# Redesigning a nanobody against major vault protein

Target, major vault protein from Digenea (possibly a single domain): MEGHHKERCAVIRIAQYQYVHVFNENTNVTRLVLGPRTYVCLKDEKISVSPTNMISVPPMHSCLVENPILKSPSGDPVFDANGQVKLRLGCTEYRFHQDPFPLYPGEKLKSSVEKLPVVNTNQALCLRALVDFVDGDGLQRIAGQRWLFEGPGESHIISVS

Starting nanobody, numbered sequentially along the chain: QVQLVESGGGLVQAGGSLRLSCAASGSTFSDLDMGWYRQAPGKQRDFLAVINIEGETDYADSVKGRFTISRDNAKNTAYLQMNSLKVEDTAVYYCAADRRDKGPLYYWGQGTQVTVSS

Folding the sequences together gives this model.
Amino acid sequence: MEGHHKERCAVIRIAQYQYVHVFNENTNVTRLVLGPRTYVCLKDEKISVSPTNMISVPPMHSCLVENPILKSPSGDPVFDANGQVKLRLGCTEYRFHQDPFPLYPGEKLKSSVEKLPVVNTNQALCLRALVDFVDGDGLQRIAGQRWLFEGPGESHIISVS
Amino acid sequence: QVQLVESGGGLVQAGGSLRLSCAASGSTFSDLDMGWYRQAPGKQRDFLAVINIEGETDYADSVKGRFTISRDNAKNTAYLQMNSLKVEDTAVYYCAADRRDKGPLYYWGQGTQVTVSS
Repeated sequence: MEGHHKERCAVIRIAQYQYVHVFNENTNVTRLVLGPRTYVCLKDEKISVSPTNMISVPPMHSCLVENPILKSPSGDPVFDANGQVKLRLGCTEYRFHQDPFPLYPGEKLKSSVEKLPVVNTNQALCLRALVDFVDGDGLQRIAGQRWLFEGPGESHIISVS
Repeated sequence: QVQLVESGGGLVQAGGSLRLSCAASGSTFSDLDMGWYRQAPGKQRDFLAVINIEGETDYADSVKGRFTISRDNAKNTAYLQMNSLKVEDTAVYYCAADRRDKGPLYYWGQGTQVTVSS
């Protein structure tokens, strides 16, 4: 297990809106490092994901992330006792227009960045709740409930699991 | 929460030297990678030097041989020794800290002005 899939790194320059993943061979922890930064690796570190552009989701677009990080009530990432970020394994999460963001170790981009469906006047989408939630209009939606999203407007109501 | 306070900036003649200090508080200093950056008016913030928790360093090409980063863990302080200063070194100098024991947590100081006169 040790020694395969290694990429030696002494110094790496990470540009703005890029990130890397750094694996520590001694602790088995993978951490996220964001640009703009110059990072000097420890002797027991290797790069597991080379400099990669952050995900950019334009207005009226979304993408789907698999195994999203677990977040605290304040919205901060949650880490285990060793410093490894915790994931919601097997879950998926839609991401909408926002500042460019990285993928944490173990997160995957499940879908490409795609346009949201736009509902014109006289059109509607049939939506179904996958979980209990309160929608953008303040209405309580119960898992399994169906309703119509009537135009005009873009649909932001996507399942959360 | 890490707080960083830079000191040691000021006015110096070209060819002169200055030593900048960055005092860190609010976290265990030995867990912080420390760095120095600068920003001249109208320009982006440029990397200068970095020192990791093992004492390994790197420098921007523009300052290699003139600038030296160091750290004193007993004093919770990082230093930037700047020699052979040039007018183009005039900028606000920022200390940076990167916390290793959690995800990407990055901290900046308020900056200290360095002005090099000809």

Every structure and outcome here is a computed prediction, with no binding experiment behind it.

## Round 1: Asn52Phe and Pro104Glu

Are Asn52Phe and Pro104Glu a good idea for binding?

Prediction: A bad idea, with a large drop in binding.

In the starting binder, Asn52 in CDR2 hydrogen-bonds to the backbone of target Val40 and Cys41, while Pro104 in CDR3 rests against target Leu32 and Leu34. Phenylalanine cannot make those bonds, and glutamate brings charge to a greasy patch. Either could be responsible, as the variant has no reliable docking to inspect.

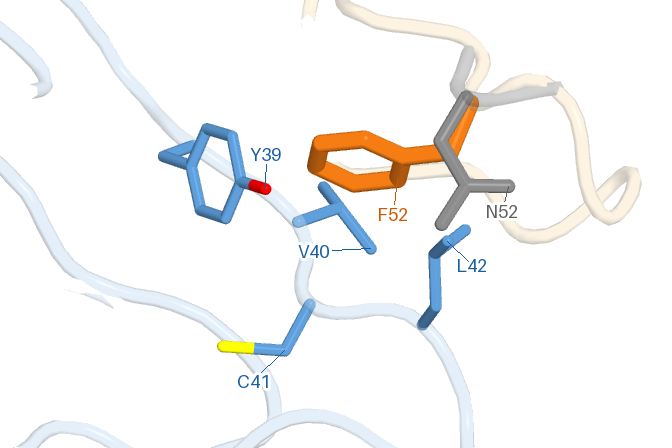
Asn52Phe overlaid on the earlier pose near target Val40, Cys41 and Leu42, with the old side chain gray, the new one orange and target residues blue. Throughout, dashed lines are the polar contacts of just the one model drawn; the text goes by what most predictions agree on, which may be fewer bonds.

## Round 2: Glu56Ile and Arg100Gly

Are Glu56Ile and Arg100Gly likely to hurt the interaction?

Prediction: Yes, they likely hurt it badly.

The binder's Glu56, in CDR2, only grazes target Val40. Arg100 in CDR3 is much busier: it lies against target Arg31, Tyr39 and Leu42, hydrogen-bonds to Tyr39 and the Val40 backbone, and forms a salt bridge with Glu45. No trustworthy complex emerges, and stripping away that side chain is the likelier cause.

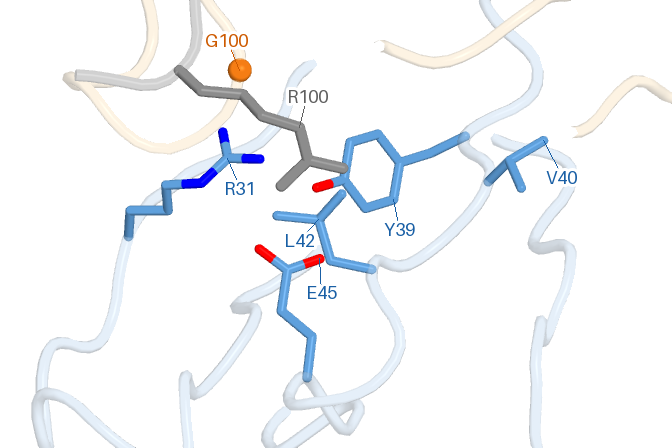
Arg100Gly beside target Arg31, Tyr39, Leu42 and Glu45.

## Round 3: Asn52Trp and Tyr107Trp

Would Asn52Trp and Tyr107Trp be a step backward?

Prediction: Yes, binding worsens sharply.

The variant finds no convincing placement. The binder's Tyr107, in CDR3, only brushes target Arg37, so suspicion falls on position 52. A bulky ring again replaces a small amide that bonds to the target's backbone, and it probably fits poorly there.

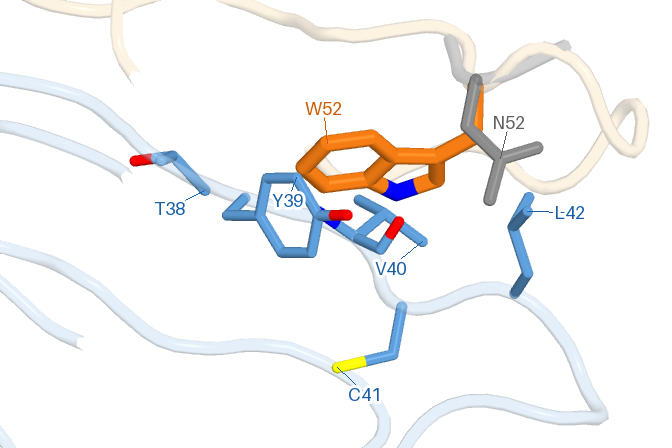
Asn52Trp overlaid on the earlier pose near target Val40, Cys41 and Leu42.

## Round 4: Ile53Ser and Arg100His

How is binding affected by Ile53Ser and Arg100His?

Prediction: Very negatively.

The binder's Ile53, in CDR2, leans on target Leu42, and serine offers little hydrophobic surface in its place. Histidine is shorter than arginine and mostly neutral, making it a poor partner for target Glu45. With no dependable pose, these explanations remain guesses.

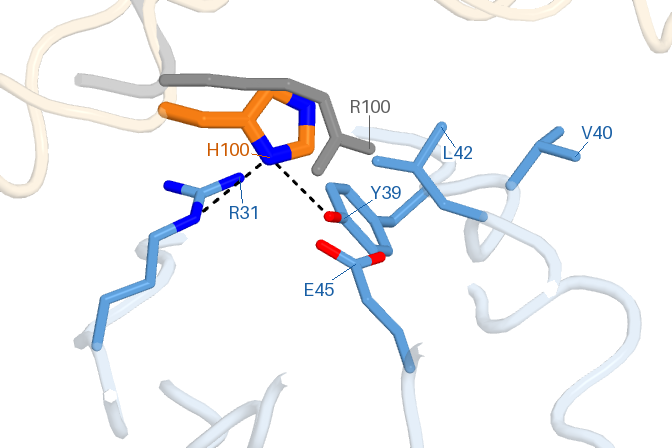
Arg100His among target Arg31, Tyr39, Leu42 and Glu45.

## Round 5: Glu56Pro and Asp101Arg

Do Glu56Pro and Asp101Arg make this a better binder?

Prediction: No, a worse one.

Both positions stay peripheral: binder Pro56 skims target Val40, and Arg101 in CDR3 skims target Ala81 and Gly83. Elsewhere, binder Asp98 gains a salt bridge to target Arg31, but binder Tyr106 loses its hydrogen bond to the target's Leu34 backbone. That loss may explain the decline.

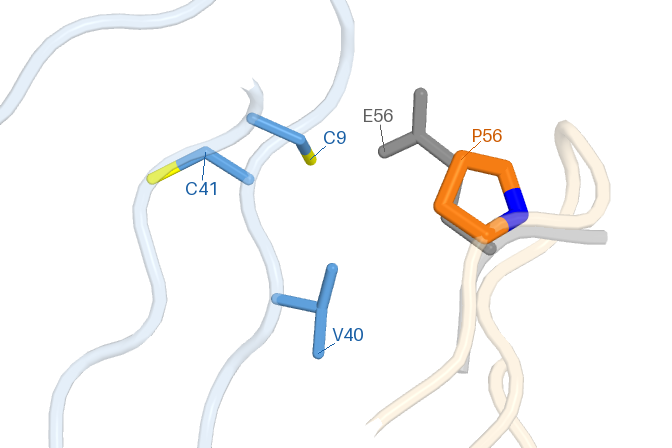
Glu56Pro near target Cys9, Val40 and Cys41.

## Round 6: Glu54Gln and Glu56Ile

Which way do Glu54Gln and Glu56Ile shift affinity?

Prediction: Upward; affinity likely rises.

In CDR2, Gln54 gives up glutamate's salt bridge to target Lys43, but keeps the hydrogen bond to its backbone and now nestles against it as well as Leu42. Binder Ile56 settles against target Cys9, Val40 and Lys43, where glutamate made only glancing contact. The added packing plausibly outweighs the lost charge pair, though neither change can be credited alone.

Both carry forward into the new running best. Ile56's presence here also points toward Arg100Gly as the trouble in round 2.

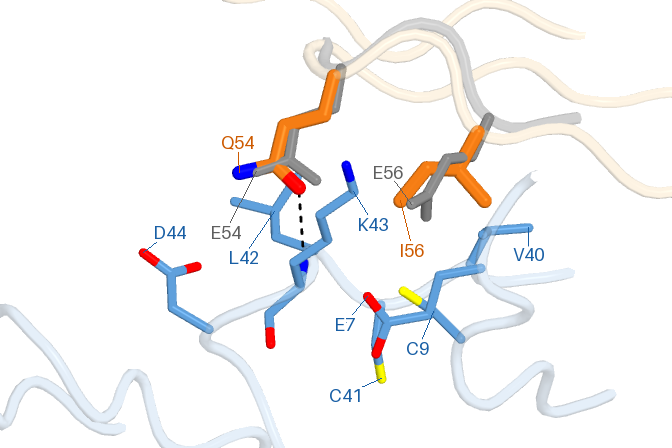
Glu54Gln and Glu56Ile with target Cys9, Val40, Leu42 and Lys43.

## Round 7: Ile53Leu and Tyr107Asn

Ile53Leu with Tyr107Asn: good idea or bad?

Prediction: Bad; binding falls steeply.

Binder Leu53 still meets target Leu42, and Asn107 gives up only a faint touch on target Arg37. The larger losses are next door, where binder Tyr106 lets go of target Leu34 and binder Gln54 stops packing against target Lys43. These changes may unsettle their neighbors.

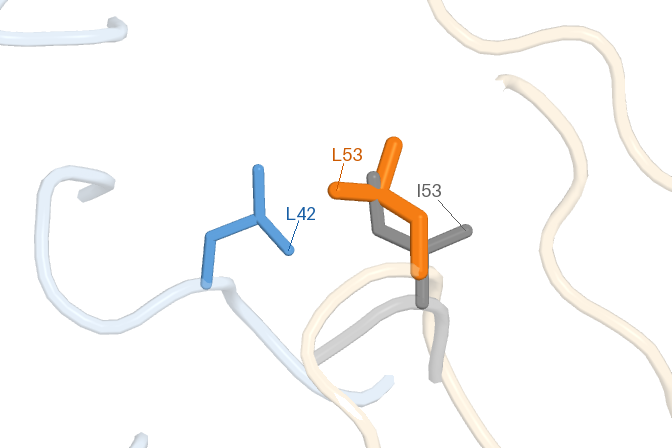
Ile53Leu beside target Leu42.

## Round 8: Gly103Phe and Tyr106Trp

Should we expect Gly103Phe and Tyr106Trp to harm the interaction?

Prediction: Yes, considerably.

In CDR3, Phe103 reaches target Asp76, Pro77 and Phe79, where glycine hardly made contact. Binder Trp106 stays against target Arg37 but loses tyrosine's packing and hydrogen bond with Leu34. The new surface apparently cannot compensate, although replacing a flexible glycine may carry its own cost.

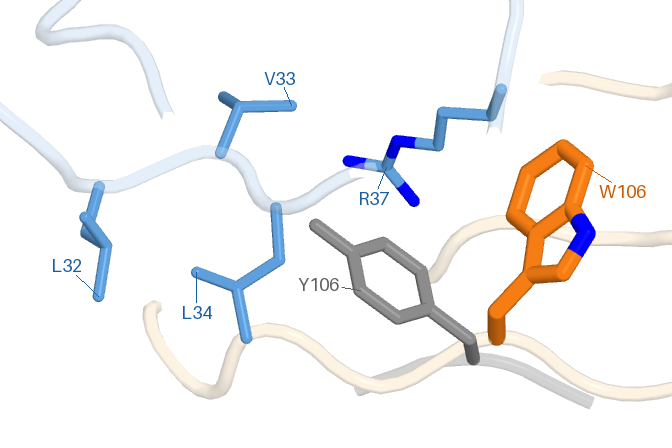
Tyr106Trp with target Leu32, Leu34 and Arg37.

## Round 9: Gly55Tyr and Ala96Gln

Would Gly55Tyr and Ala96Gln set this binder back?

Prediction: No, they are a step forward.

The contacts do not explain it. Binder position 55 in CDR2 has no lasting target contact before or after, and position 96, at the base of CDR3, only brushes target Arg37 either way. An effect on loop shape is conceivable. Both changes join Gln54 and Ile56 in the running best.

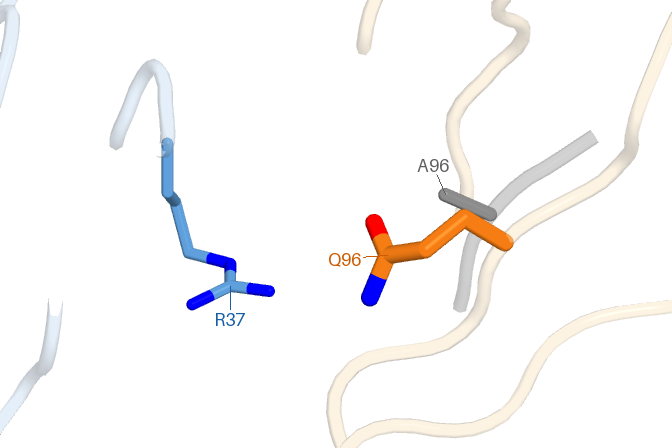
Ala96Gln near target Arg37.

## Round 10: Arg100Lys and Tyr106Phe

What do Arg100Lys and Tyr106Phe do to binding?

Prediction: They weaken it greatly.

Binder Lys100 preserves the salt bridge to target Glu45 and the hydrogen bond to Tyr39, though it no longer packs against that ring. Binder Phe106, lacking a hydroxyl, loses its hold on target Leu34 and lies against Gly35 and Arg37. Both swaps look conservative, yet each removes a feature that may matter: arginine's flat tip or tyrosine's hydrogen bond donor.

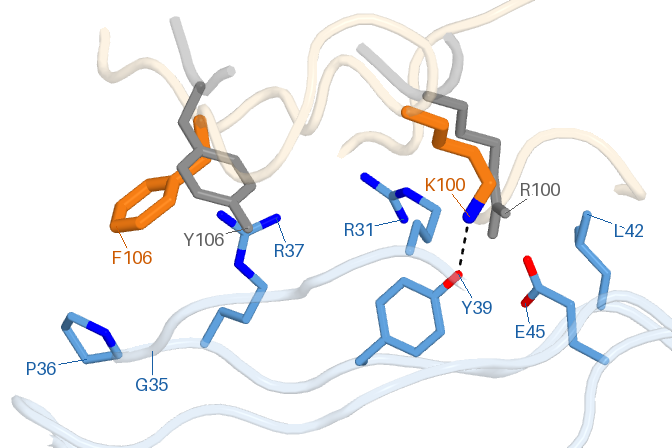
Arg100Lys and Tyr106Phe with target Arg31, Gly35, Arg37, Tyr39 and Glu45.

## Round 11: Met34Ile and Arg100Gly

Is the binder improved by Met34Ile and Arg100Gly?

Prediction: No, it is much worse.

Binder position 34 in CDR1 makes no steady target contact with either side chain. Gly100 retains just a trace of contact with target Arg31, abandoning Tyr39, Leu42 and Glu45. Binder Tyr106 also loses its bond to target Leu34 and its packing on Arg37. As in round 2, the missing arginine is the natural suspect.

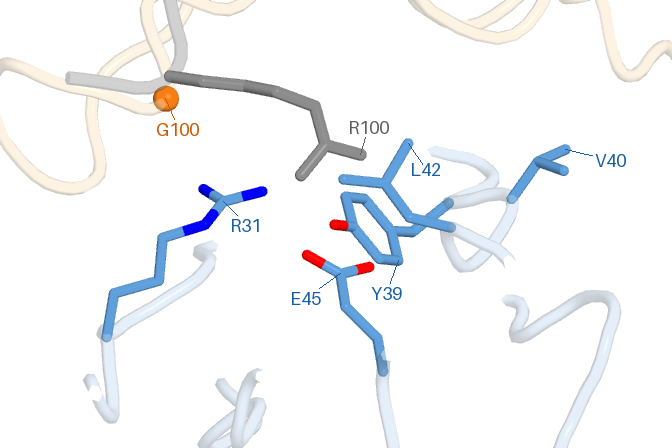
Arg100Gly amid target Arg31, Tyr39, Leu42 and Glu45.

## Round 12: Arg100Glu and Tyr106Pro

In which direction do Arg100Glu and Tyr106Pro move affinity?

Prediction: Downward; affinity likely drops a long way.

Binder Arg100 sits close to the like-charged target Arg31, and glutamate turns that pairing into a salt bridge. However, it now faces negative target Glu45 and loses Tyr39 and Leu42. Binder Pro106 keeps only target Arg37. Relieving one repulsion seems a poor trade for these losses.

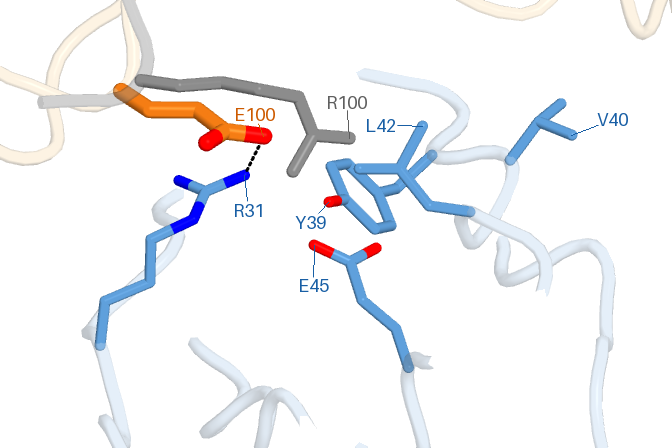
Arg100Glu with target Arg31, Tyr39 and Glu45.

## Round 13: Asn52Ser and Arg99Lys

Is it a good idea to make Asn52Ser and Arg99Lys?

Prediction: No, binding drops heavily.

Binder Ser52 touches target Val40 but loses the backbone hydrogen bonds to Val40 and Cys41. In CDR3, Lys99 drops a marginal contact with target Arg31. The pose shifts, and binder Ile56 slips off target Lys43. With rounds 1 and 3, this suggests position 52 needs asparagine's particular reach and bonding, since being small and polar seems insufficient.

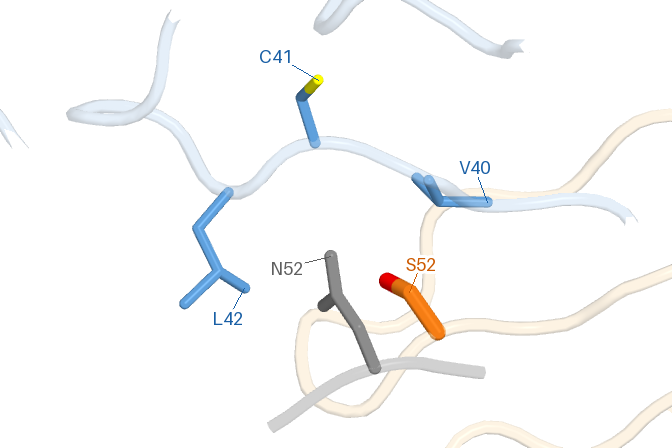
Asn52Ser beside target Val40, Cys41 and Leu42.

## Round 14: Pro104Ala and Tyr106Trp

Will Pro104Ala and Tyr106Trp hurt the interaction?

Prediction: Yes, probably by a wide margin.

Binder Pro104 covers target Leu32, Leu34 and Tyr104, whereas the smaller alanine reaches only Leu32. Binder Trp106 this time keeps target Leu34 and loses Arg37, but again lacks the backbone hydrogen bond. In neither setting does tryptophan do tyrosine's whole job.

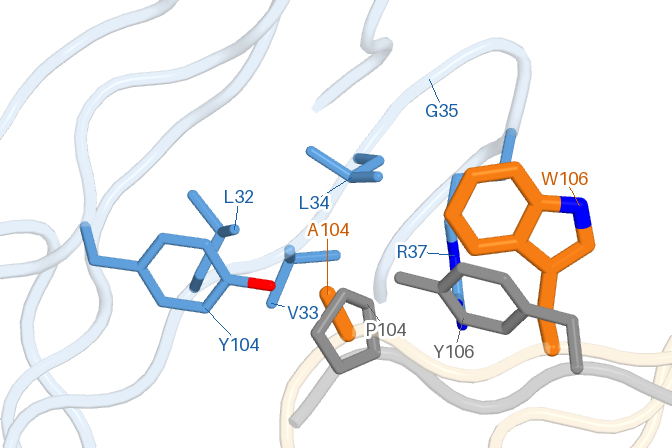
Pro104Ala and Tyr106Trp with target Leu32, Leu34, Arg37 and Tyr104.

## Round 15: Tyr59Phe and Asp98Thr

Would Tyr59Phe and Asp98Thr be a step backward?

Prediction: Yes, binding worsens.

Binder position 59 in CDR2 grazes target Arg13 either way. In CDR3, Thr98 exchanges aspartate's salt bridge with target Arg31 for packing and a hydrogen bond with Arg37. Binder Tyr106 also loses its bond to target Leu34. A neutral side chain may suit this arginine-rich patch less well.

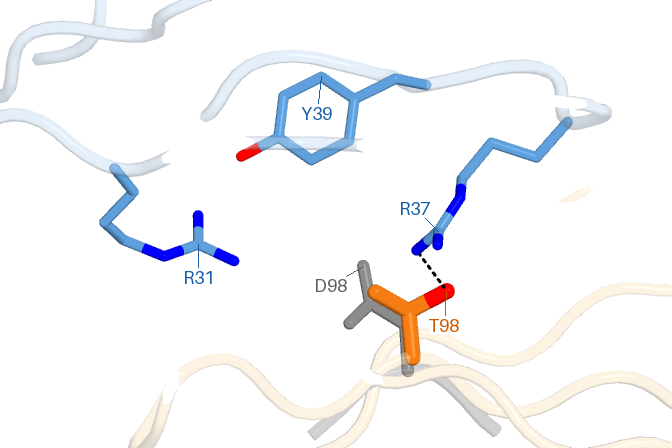
Asp98Thr near target Arg31, Arg37 and Tyr39.

## What this target wants

The best design overall comes from round 9 and carries Glu54Gln, Gly55Tyr, Glu56Ile and Ala96Gln. It is predicted to bind better than the start, with a confidently modelled interface.

Final sequence: QVQLVESGGGLVQAGGSLRLSCAASGSTFSDLDMGWYRQAPGKQRDFLAVINIQYITDYADSVKGRFTISRDNAKNTAYLQMNSLKVEDTAVYYCQADRRDKGPLYYWGQGTQVTVSS

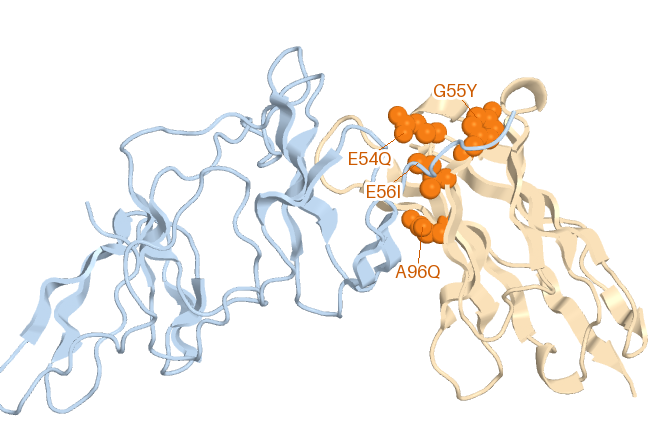
The final complex, with the target pale blue, the binder pale orange and the changed side chains as orange spheres.

Every round pairs changes, so single-position lessons are inferences. In CDR2, the predictions favor Asn52 bonding to the target's Val40 and Cys41 backbone, Ile53 against target Leu42, and neutral Gln54 and hydrophobic Ile56 around target Lys43. Binder Asp58, never varied, pairs with target Arg13. Tyr55 and Gln96 are favored together for reasons the contacts leave open.

In CDR3, the predictions favor long, positive Arg100 reaching target Tyr39 and Glu45, acidic Asp98 beside the target's arginines, and Pro104 on its leucine patch. Tyr106 supplies both a ring for packing and a hydroxyl for the target's Leu34 backbone.

They argue against resizing binder Asn52, shortening Arg100 or reversing its charge, and disturbing Tyr106, directly or from nearby. The more promising route is to keep those anchors and add packing where the binder only skims the target.